The target is a bacterial DUF7660 domain-containing protein: MDLHEQINLVDSNKKLAEFVEALQNDLLSNPEDWENTRLDLFLEAMAAWVHSMENVYKNTGGEFPNQPSWKMIADILYAAKGYE

The starting antibody Fv, numbered sequentially along each chain: VH: EVQLVESGGGLVQPGGSLRLSCAASGFKILAKYMNWVRQAPGKGLEWVGEIRFMASFPTTHYAESVKGRFTISRDDSKNSLYLQMNSLKTEDTAVYYCARIKKINNIPPNSPNGKDPWGQGTTVTVSS VL: DIVMTQTPLSLSVTPGQPASISCKSSQSLLDSRGHTLLNWVLQKPGQSPQRLIYEASNRASGVPDRFSGSGSGTDFTLKISRVEAEDVGVYYCMQLLNLATFGQGTKLEIK

Folding the sequences together gives this model.
Amino acid sequence: MDLHEQINLVDSNKKLAEFVEALQNDLLSNPEDWENTRLDLFLEAMAAWVHSMENVYKNTGGEFPNQPSWKMIADILYAAKGYE
Amino acid sequence: EVQLVESGGGLVQPGGSLRLSCAASGFKILAKYMNWVRQAPGKGLEWVGEIRFMASFPTTHYAESVKGRFTISRDDSKNSLYLQMNSLKTEDTAVYYCARIKKINNIPPNSPNGKDPWGQGTTVTVSS
Amino acid sequence: DIVMTQTPLSLSVTPGQPASISCKSSQSLLDSRGHTLLNWVLQKPGQSPQRLIYEASNRASGVPDRFSGSGSGTDFTLKISRVEAEDVGVYYCMQLLNLATFGQGTKLEIK
């Protein structure tokens, strides 16, 4: 199952853990698909995306939730892979 | 090798429609910011739009000159980017490029991900 | 909208001599992370564009070290220390802070 499909199944801590393991395996297997392969760049991209994510929700027609969800955490981690 | 190949250009009348394709090889477009850029005859480069894909948040952005008329999409199974052009005007006459454009220095210089490929372009002519 | 202004729009250079192209933006191109989102792009005659410089000063893969970019904020410069015949083409600066915008281009020719 592709990572972008698996995110939609992340509704629990167990599913989030499975997603993080899949994300790690994706880095090891497909590093050329990653923009941010160093930990410092990954964290920088994560922070930048989190700063902008309210606008992302608005731009995609969604309402920015008051509370994080398991899926939101998976989205943050996945965005940090490629966000510039 | 990292490569982009555009196709689907042609002659079309004003008010008509055309769909351009951009086939990518050597990388997966799902993971990258992808762009369309155009160049009218004898003119400079003009950014047309981008598609960003952040998992649950595929977003598109467009230049004001094409907003509402052009739509960027992709087909991940074919590793291809598309530009649907509707309500075409003579001002849309141009060579259209697809490109992967990097913003920041986050990748080693000799990495395949350090490339910034542009296609060879496909020509769209809008005239009566 | 961010406006990008290049000067000169045309440049004629004797081979082996330096060249310098200025690019000014209507607002700072520094993002909240401290990255300067300015690229330089070259389009050689009859070819598709190619990236020369990203993030104001970083040479892209395969770009000779005679090309250098500098500047910050709103003022940027592309320099070629010794122009060669293969350097002919149109040079564009490109901002990437808010969507994307090209400058008008600077045509480089050999005398």
């Amino acid at each position: 199952m592709d990572l972008h499909e698996q995110i939609n199944l992340v509704d629990s801590n167990k599913k989030l853990a499975e997603f993080v393991e899949a994300l790690q395996n994706d880095l090891l297997s497909n590093p050329e698909d990653w923009e941010n392969t160093r930990l410092d760049l990954f964290l920088e991209a994560m922070a930048a995306w989190v700063h902008s994510m309210e606008n992302v929700y608005k731009n995609t027609g969604g309402e920015f939730p008051n509370q994080p969800s398991w899926k939101m955490i998976a989205d943050i981690l996945y965005a940090a892979k490629g966000y510039e | 090798e990292v490569q982009l190949v555009e196709s689907g250009g042609g002659l079309v009348q004003p008010g008509g429609s055309l769909r351009l394709s951009c086939a990518a090889s050597g990388f997966k477009i799902l993971a990258k910011y992808m762009n369309w850029v155009r160049q009218a005859p004898g003119k400079g480069l003009e950014w047309v739009g981008e598609i960003r894909f952040m998992a649950s948040f595929p977003t598109t952005h467009y230049a004001e000159s094409v907003k509402g008329r052009f739509t960027i999409s992709r087909d991940d199974s074919k590793n291809s980017l598309y530009l649907q052009m509707n309500s075409l005007k003579t001002e849309d006459t141009a060579v259209y490029y697809c490109a992967r454009i990097k913003k920041i220095n986050n990748i080693p210089p000799n990495s395949p991900n350090g490339k910034d490929p542009w296609g060879q372009g496909t020509t769209v002519t809008v005239s009566s | 909208d961010i406006v990008m202004t290049q000067t000169p729009l045309s440049l004629s250079v004797t081979p082996g001599q330096p060249a310098s192209i200025s690019c000014k933006s209507s607002q700072s191109l520094l993002d909240s992370r401290g990255h300067t989102l300015l690229n330089w792009v070259l389009q050689k005659p009859g070819q598709s564009p190619q990236r020369l410089i990203y993030e104001a000063s970083n040479r892209a893969s395969g770009v000779p070290d005679r090309f250098s970019g500098s500047g910050s904020g709103t003022d940027f410069t592309l320099k070629i220390s010794r122009v060669e015949a293969e350097d002919v083409g149109v040079y564009y600066c490109m901002q990437l802070l808010n969507l994307a915008t090209f400058g008008q281009g600077t045509k480089l020719e050999i005398k």

All structures and binding outcomes here come from computation, not measurement.

## Mutant 1: heavy Phe53 to Arg

Changing heavy Phe53 to Arg is predicted to weaken binding. In the starting design, this CDR-H2 ring rests against target His4. The mutant cannot be placed reliably on the target, so its contacts offer no explanation. The starting design remains the template, the best design so far and the basis for the next mutant.

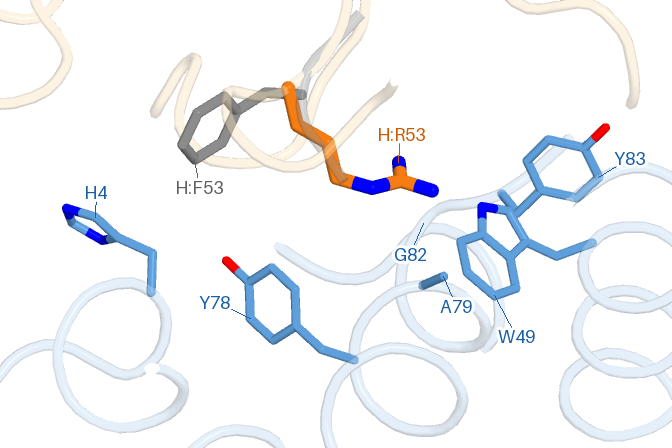
Heavy Phe53 to Arg, overlaid on the template's pose, with the old side chain gray, the new one orange and target residues, including His4 and Tyr83, blue. Here and below, any dashes link polar atoms that lie close in one sampled model; only those that persist from model to model count as bonds in the text.

## Mutant 2: heavy Ala31 to Asp

With heavy Ala31 to Asp, computed binding stays about level. Alanine in CDR-H1 touches target Asp33, whereas aspartate forms a salt bridge with target Lys81. Next door, heavy Lys32 loses its bonds to target Glu35 and the Glu32 backbone, so gains and losses may cancel. The mutation is not kept.

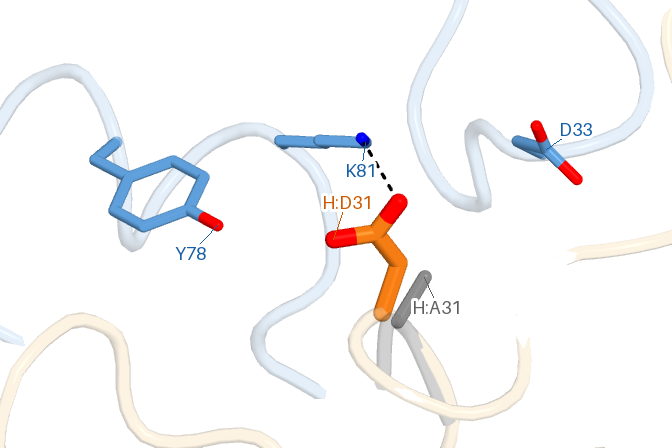
Heavy Ala31 to Asp beside target Asp33, Tyr78 and Lys81.

## Mutant 3: heavy positions 57, 59 and 102

Heavy Phe57 to Thr, Thr59 to Gln and Lys102 to Arg together make predicted binding weaker. In the template, heavy Phe57 lies against target Trp49, Val56, Tyr57, Thr60 and Asp75, heavy Thr59 grazes target Thr60, and heavy Lys102 pairs with target Glu35 and Glu84. Removing the large ring is a plausible cost, but the mutant's pose is uncertain and no single mutation can be blamed.

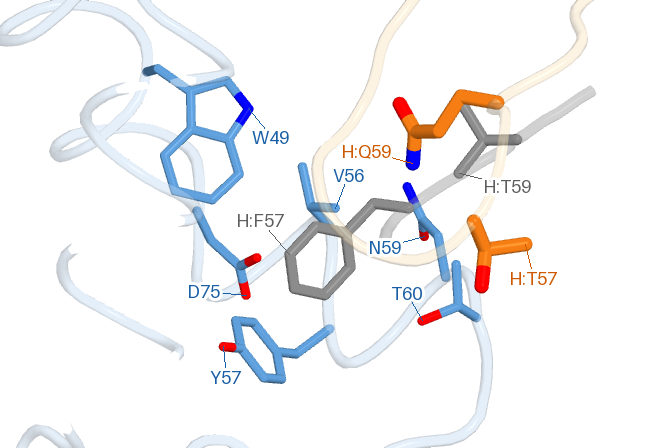
Heavy Phe57 to Thr and Thr59 to Gln near target Trp49, Val56, Tyr57 and Thr60.

## Mutant 4: heavy Phe53 to Pro

The predicted effect of heavy Phe53 to Pro is roughly neutral. Proline gives up target His4 and only brushes Gly82. Heavy Met54 takes over the His4 contact at the expense of target Ala79 and Tyr83, which suggests that the loop redistributes its packing. The template stays.

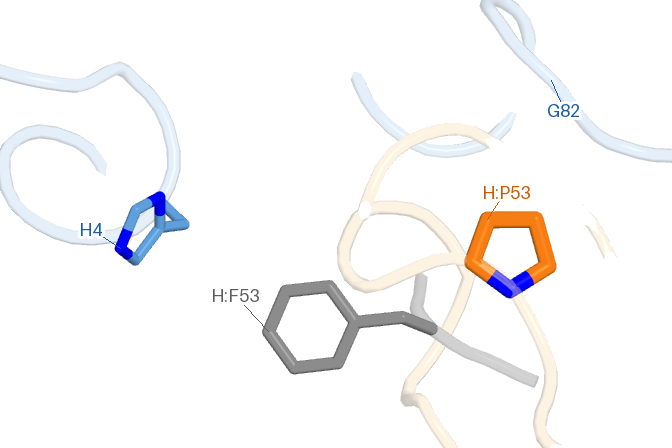
Heavy Phe53 to Pro with target His4 and Gly82.

## Mutant 5: heavy positions 31 and 107

When heavy Ala31 to Asp is combined with Ile107 to Ser, computed binding goes up sharply. In CDR-H3, isoleucine hardly reaches target Glu35, while the small, polar serine hydrogen-bonds to the backbone of target Trp34. Heavy Asn106 and Asn113 gain hydrogen bonds to target Glu35, and heavy Lys32 moves its salt bridge from target Glu35 to Asp33. Heavy Asp31 only skims target Tyr78 and Lys81.

Since the aspartate alone changes little, the serine appears to make the difference, though it may need the aspartate alongside it. Both mutations enter the template.

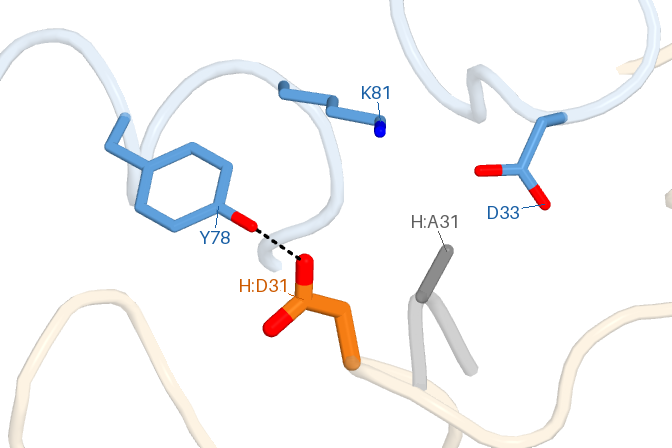
Heavy Ala31 to Asp in the double mutant, with target Asp33, Tyr78 and Lys81.

## Mutant 6: heavy Thr59 to Ser

Heavy Thr59 to Ser leaves the modelled interaction essentially unchanged. This CDR-H2 threonine makes only glancing contact with target Thr60, and serine makes no lasting contact, so the missing methyl group probably matters little. Threonine is retained.

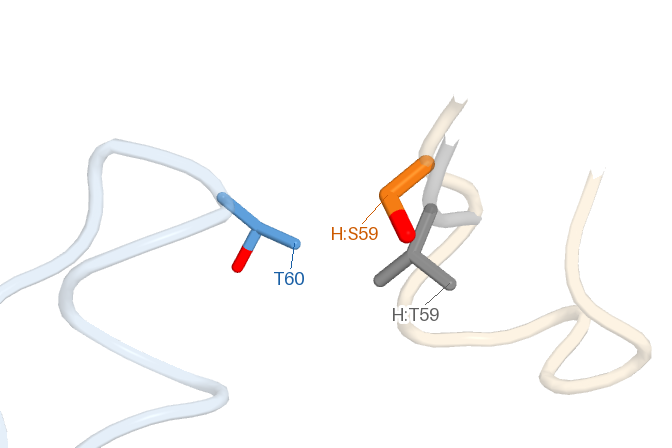
Heavy Thr59 to Ser near target Thr60.

## Mutant 7: heavy Lys32 to Asn

For heavy Lys32 to Asn, the predicted effect is negative. Lysine forms a salt bridge with target Asp33, but the shorter, neutral asparagine finds no stable partner. A positive charge seems to suit this acidic target loop, and the template keeps it.

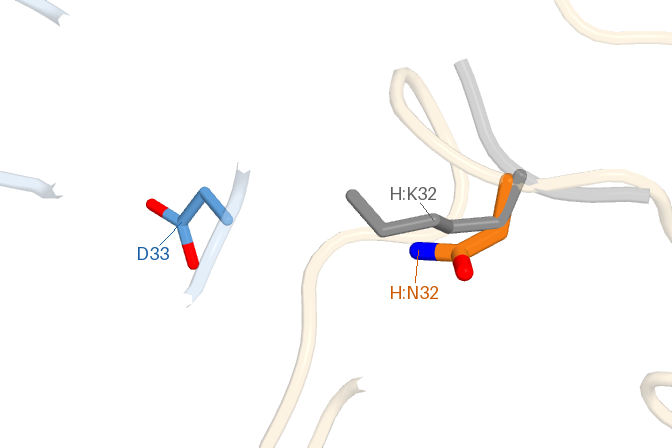
Heavy Lys32 to Asn beside target Asp33.

## Mutant 8: heavy Asn113 to Lys

On changing heavy Asn113 to Lys, computed binding goes down. The CDR-H3 asparagine hydrogen-bonds to target Glu35 and the Trp34 backbone, whereas lysine leans on target Glu32. Heavy Asn106 and Ser107 also lose hydrogen bonds. Extra positive charge near an acidic loop apparently fails to repay the disturbance to this network, and the mutation is dropped.

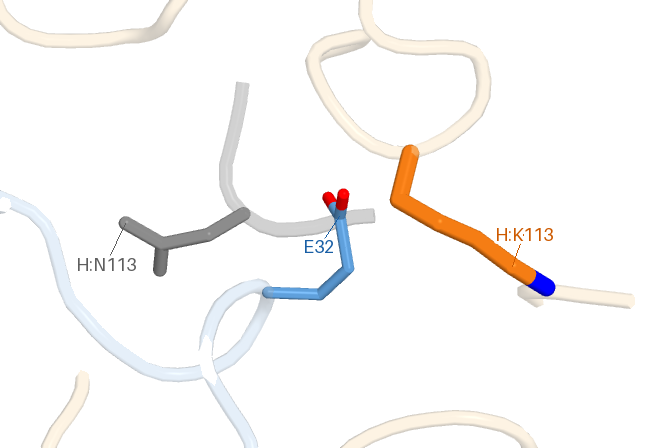
Heavy Asn113 to Lys near target Glu32, with the template overlaid on the mutant's pose.

## Mutant 9: heavy Pro58 to Val

Heavy Pro58 to Val is predicted to strengthen binding. Either residue merely grazes target Thr60, so the effect looks indirect. Elsewhere in CDR-H2, heavy Met54, Ala55 and Ser56 gain packing against target Val56, Trp49 and Ile7 respectively, although heavy Phe57 loses target Asp75. Removing proline's backbone constraint may let the loop settle differently. Valine is carried forward.

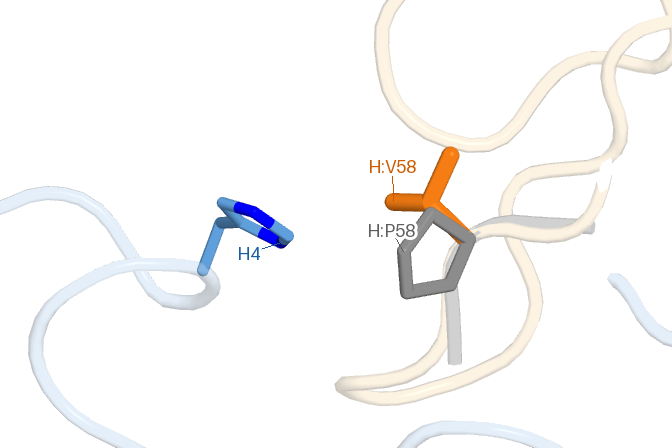
Heavy Pro58 to Val, shown with target His4.

## Mutant 10: heavy Phe53 to Arg

On the current template, heavy Phe53 to Arg makes predicted binding stronger. Here the phenylalanine has no persistent contact, while arginine reaches target His4. Heavy Phe57 regains target Asp75, heavy Met54 trades target Val56 for Tyr83, and heavy Arg100 forms a salt bridge with target Glu84.

The same mutation has a negative predicted effect in mutant 1, so its value depends on context, perhaps on the loop shape that heavy Val58 allows. Arginine joins the template.

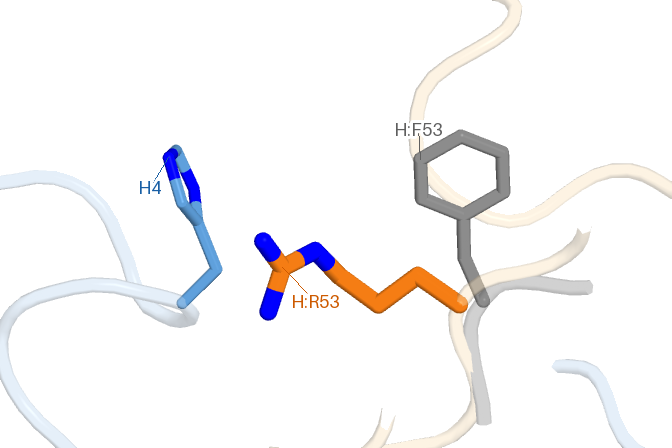
Heavy Phe53 to Arg next to target His4.

## Mutant 11: heavy positions 102 and 106

With heavy Lys102 to His and Asn106 to Leu, the modelled interaction gets much weaker. Histidine, usually uncharged, offers target Glu35 a hydrogen bond in place of a salt bridge. Leucine still touches target Leu41 but loses asparagine's hydrogen bonds to target Glu35 and Asn36. The salt bridge from heavy Lys32 to target Asp33 also disappears. These polar losses probably add up, though the two CDR-H3 mutations cannot be weighed separately. Neither is kept.

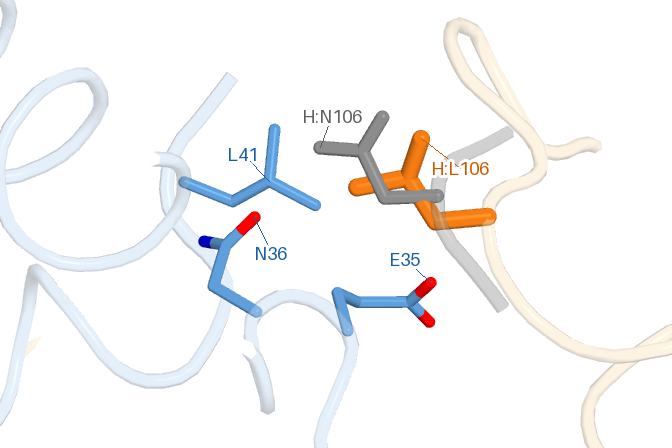
Heavy Asn106 to Leu among target Glu35, Asn36 and Leu41.

## Mutant 12: heavy Lys102 to Asn

Heavy Lys102 to Asn has a negative predicted effect. The salt bridge to target Glu35 gives way to a faint contact with target Glu84. Heavy Arg100 also loses its pairing with Glu84, and heavy Ser107 its bond to target Trp34. Lysine's reach and charge seem useful between these glutamates, and it stays.

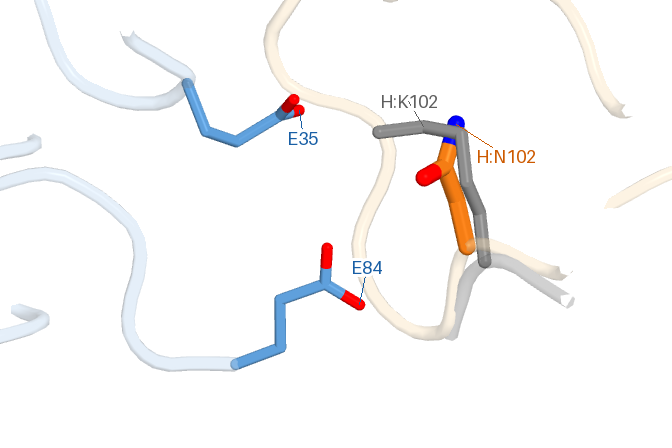
Heavy Lys102 to Asn with target Glu35 and Glu84.

## Mutant 13: heavy positions 52, 57 and 113

After heavy Arg52 to Lys, Phe57 to Leu and Asn113 to Thr, predicted binding is weaker. Heavy position 52 is marginal to the interface with either residue. Leucine keeps target Val56 and Tyr57 but loses Trp49, Thr60 and Asp75. Threonine bonds to the backbone of target Glu32 instead of to Trp34 and Glu35, and heavy Ser56 and Ser107 lose hydrogen bonds too. Reduced packing or the altered polar network could be responsible. The template stands.

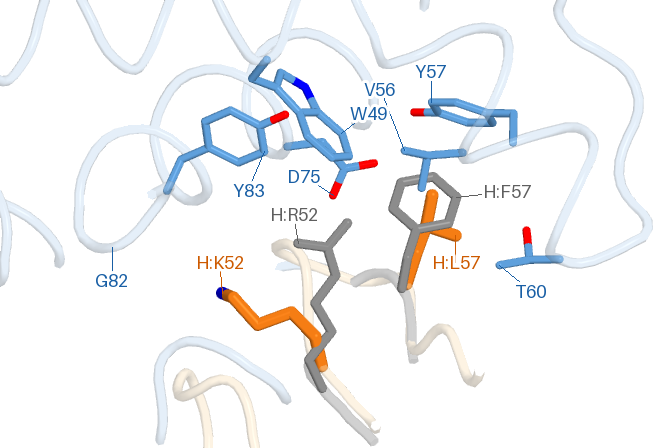
Heavy Phe57 to Leu and Arg52 to Lys near target Trp49, Val56, Tyr57, Gly82 and Tyr83.

## Mutant 14: heavy positions 54, 104 and 114

With heavy Met54 to Val, Ile104 to Phe and Gly114 to Ser, computed binding goes up. Valine covers target Trp49, Ala79 and Tyr83 as methionine does, phenylalanine preserves the contact with target Glu84, and heavy position 114 still has no regular partner. Light Arg33 gains a salt bridge to target Glu44, and heavy Lys103 packs against target Glu84 as heavy Arg100 loses its bridge there. These contacts do not single out a cause. All three mutations are carried forward.

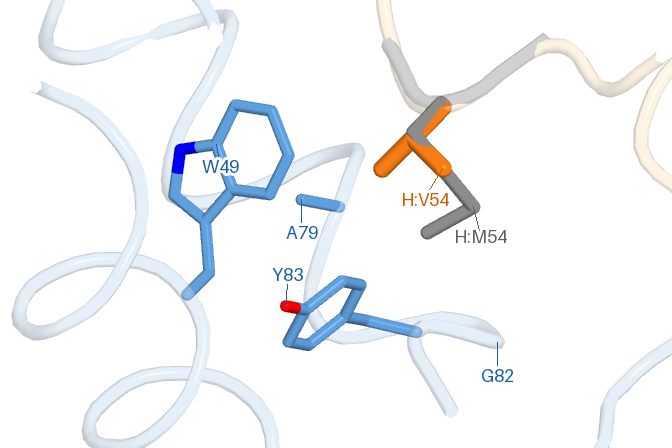
Heavy Met54 to Val among target Trp49, Ala79, Gly82 and Tyr83.

## Mutant 15: heavy Asn113 to Met

Heavy Asn113 to Met leaves predicted binding about the same. Methionine lies along target Asp33 and Glu35, giving up the hydrogen bonds to Trp34 and Glu35. Heavy Ser107 loses its bond to target Trp34, while the backbone of heavy Phe104 gains one to target Glu84. The new contacts may offset the losses, so asparagine's bonds appear replaceable. The mutation is not adopted.

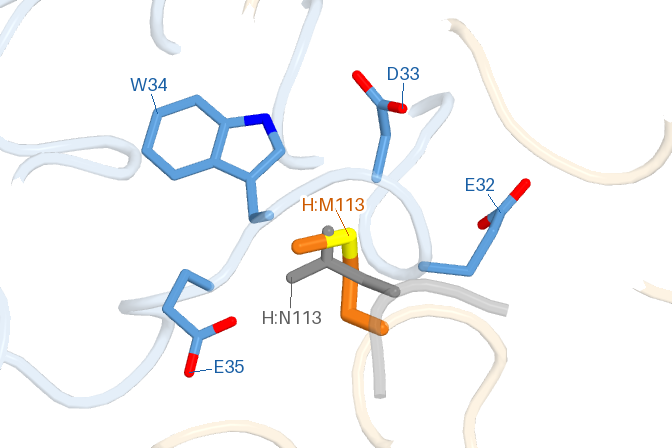
Heavy Asn113 to Met beside target Glu32, Asp33, Trp34 and Glu35.

## The resulting design

Mutant 14 is the best overall, with predicted binding far stronger than that of the starting design. It carries heavy Ala31 to Asp, Phe53 to Arg, Met54 to Val, Pro58 to Val, Ile104 to Phe, Ile107 to Ser and Gly114 to Ser.

Its sequence: VH: EVQLVESGGGLVQPGGSLRLSCAASGFKILDKYMNWVRQAPGKGLEWVGEIRRVASFVTTHYAESVKGRFTISRDDSKNSLYLQMNSLKTEDTAVYYCARIKKFNNSPPNSPNSKDPWGQGTTVTVSS VL: DIVMTQTPLSLSVTPGQPASISCKSSQSLLDSRGHTLLNWVLQKPGQSPQRLIYEASNRASGVPDRFSGSGSGTDFTLKISRVEAEDVGVYYCMQLLNLATFGQGTKLEIK

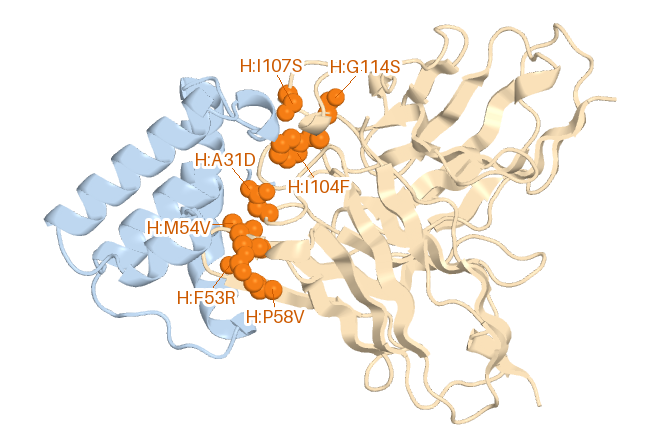
The whole final complex, with the target pale blue, the binder pale orange and side chains that differ from the start as orange spheres.

## What this target wants

Against the target's acidic residues, the predictions favor well-placed positive charges: heavy Lys32 for target Asp33, heavy Lys102 for target Glu35 and Glu84, and light Arg33 for target Glu44. They also favor compact hydrogen-bonding residues, heavy Asn106 and Ser107, along the target loop from Trp34 to Asn36. Heavy position 113 accepts asparagine or methionine.

Against the largely nonpolar surface of target Trp49, Val56, Tyr57, Ala79 and Tyr83, the favored design presents an aromatic ring at heavy 57 and a hydrophobic side chain at heavy 54, with heavy Ser56 bonding to target Lys71 and Asp75. Valine is preferred to proline at heavy 58, while arginine at heavy 53 helps only in the later template.

The predictions argue against neutralizing heavy Lys32 or Lys102 and against adding lysine at heavy 113. Shrinking heavy Phe57 or making heavy Asn106 nonpolar also looks unfavorable, although that evidence comes only from combined mutations.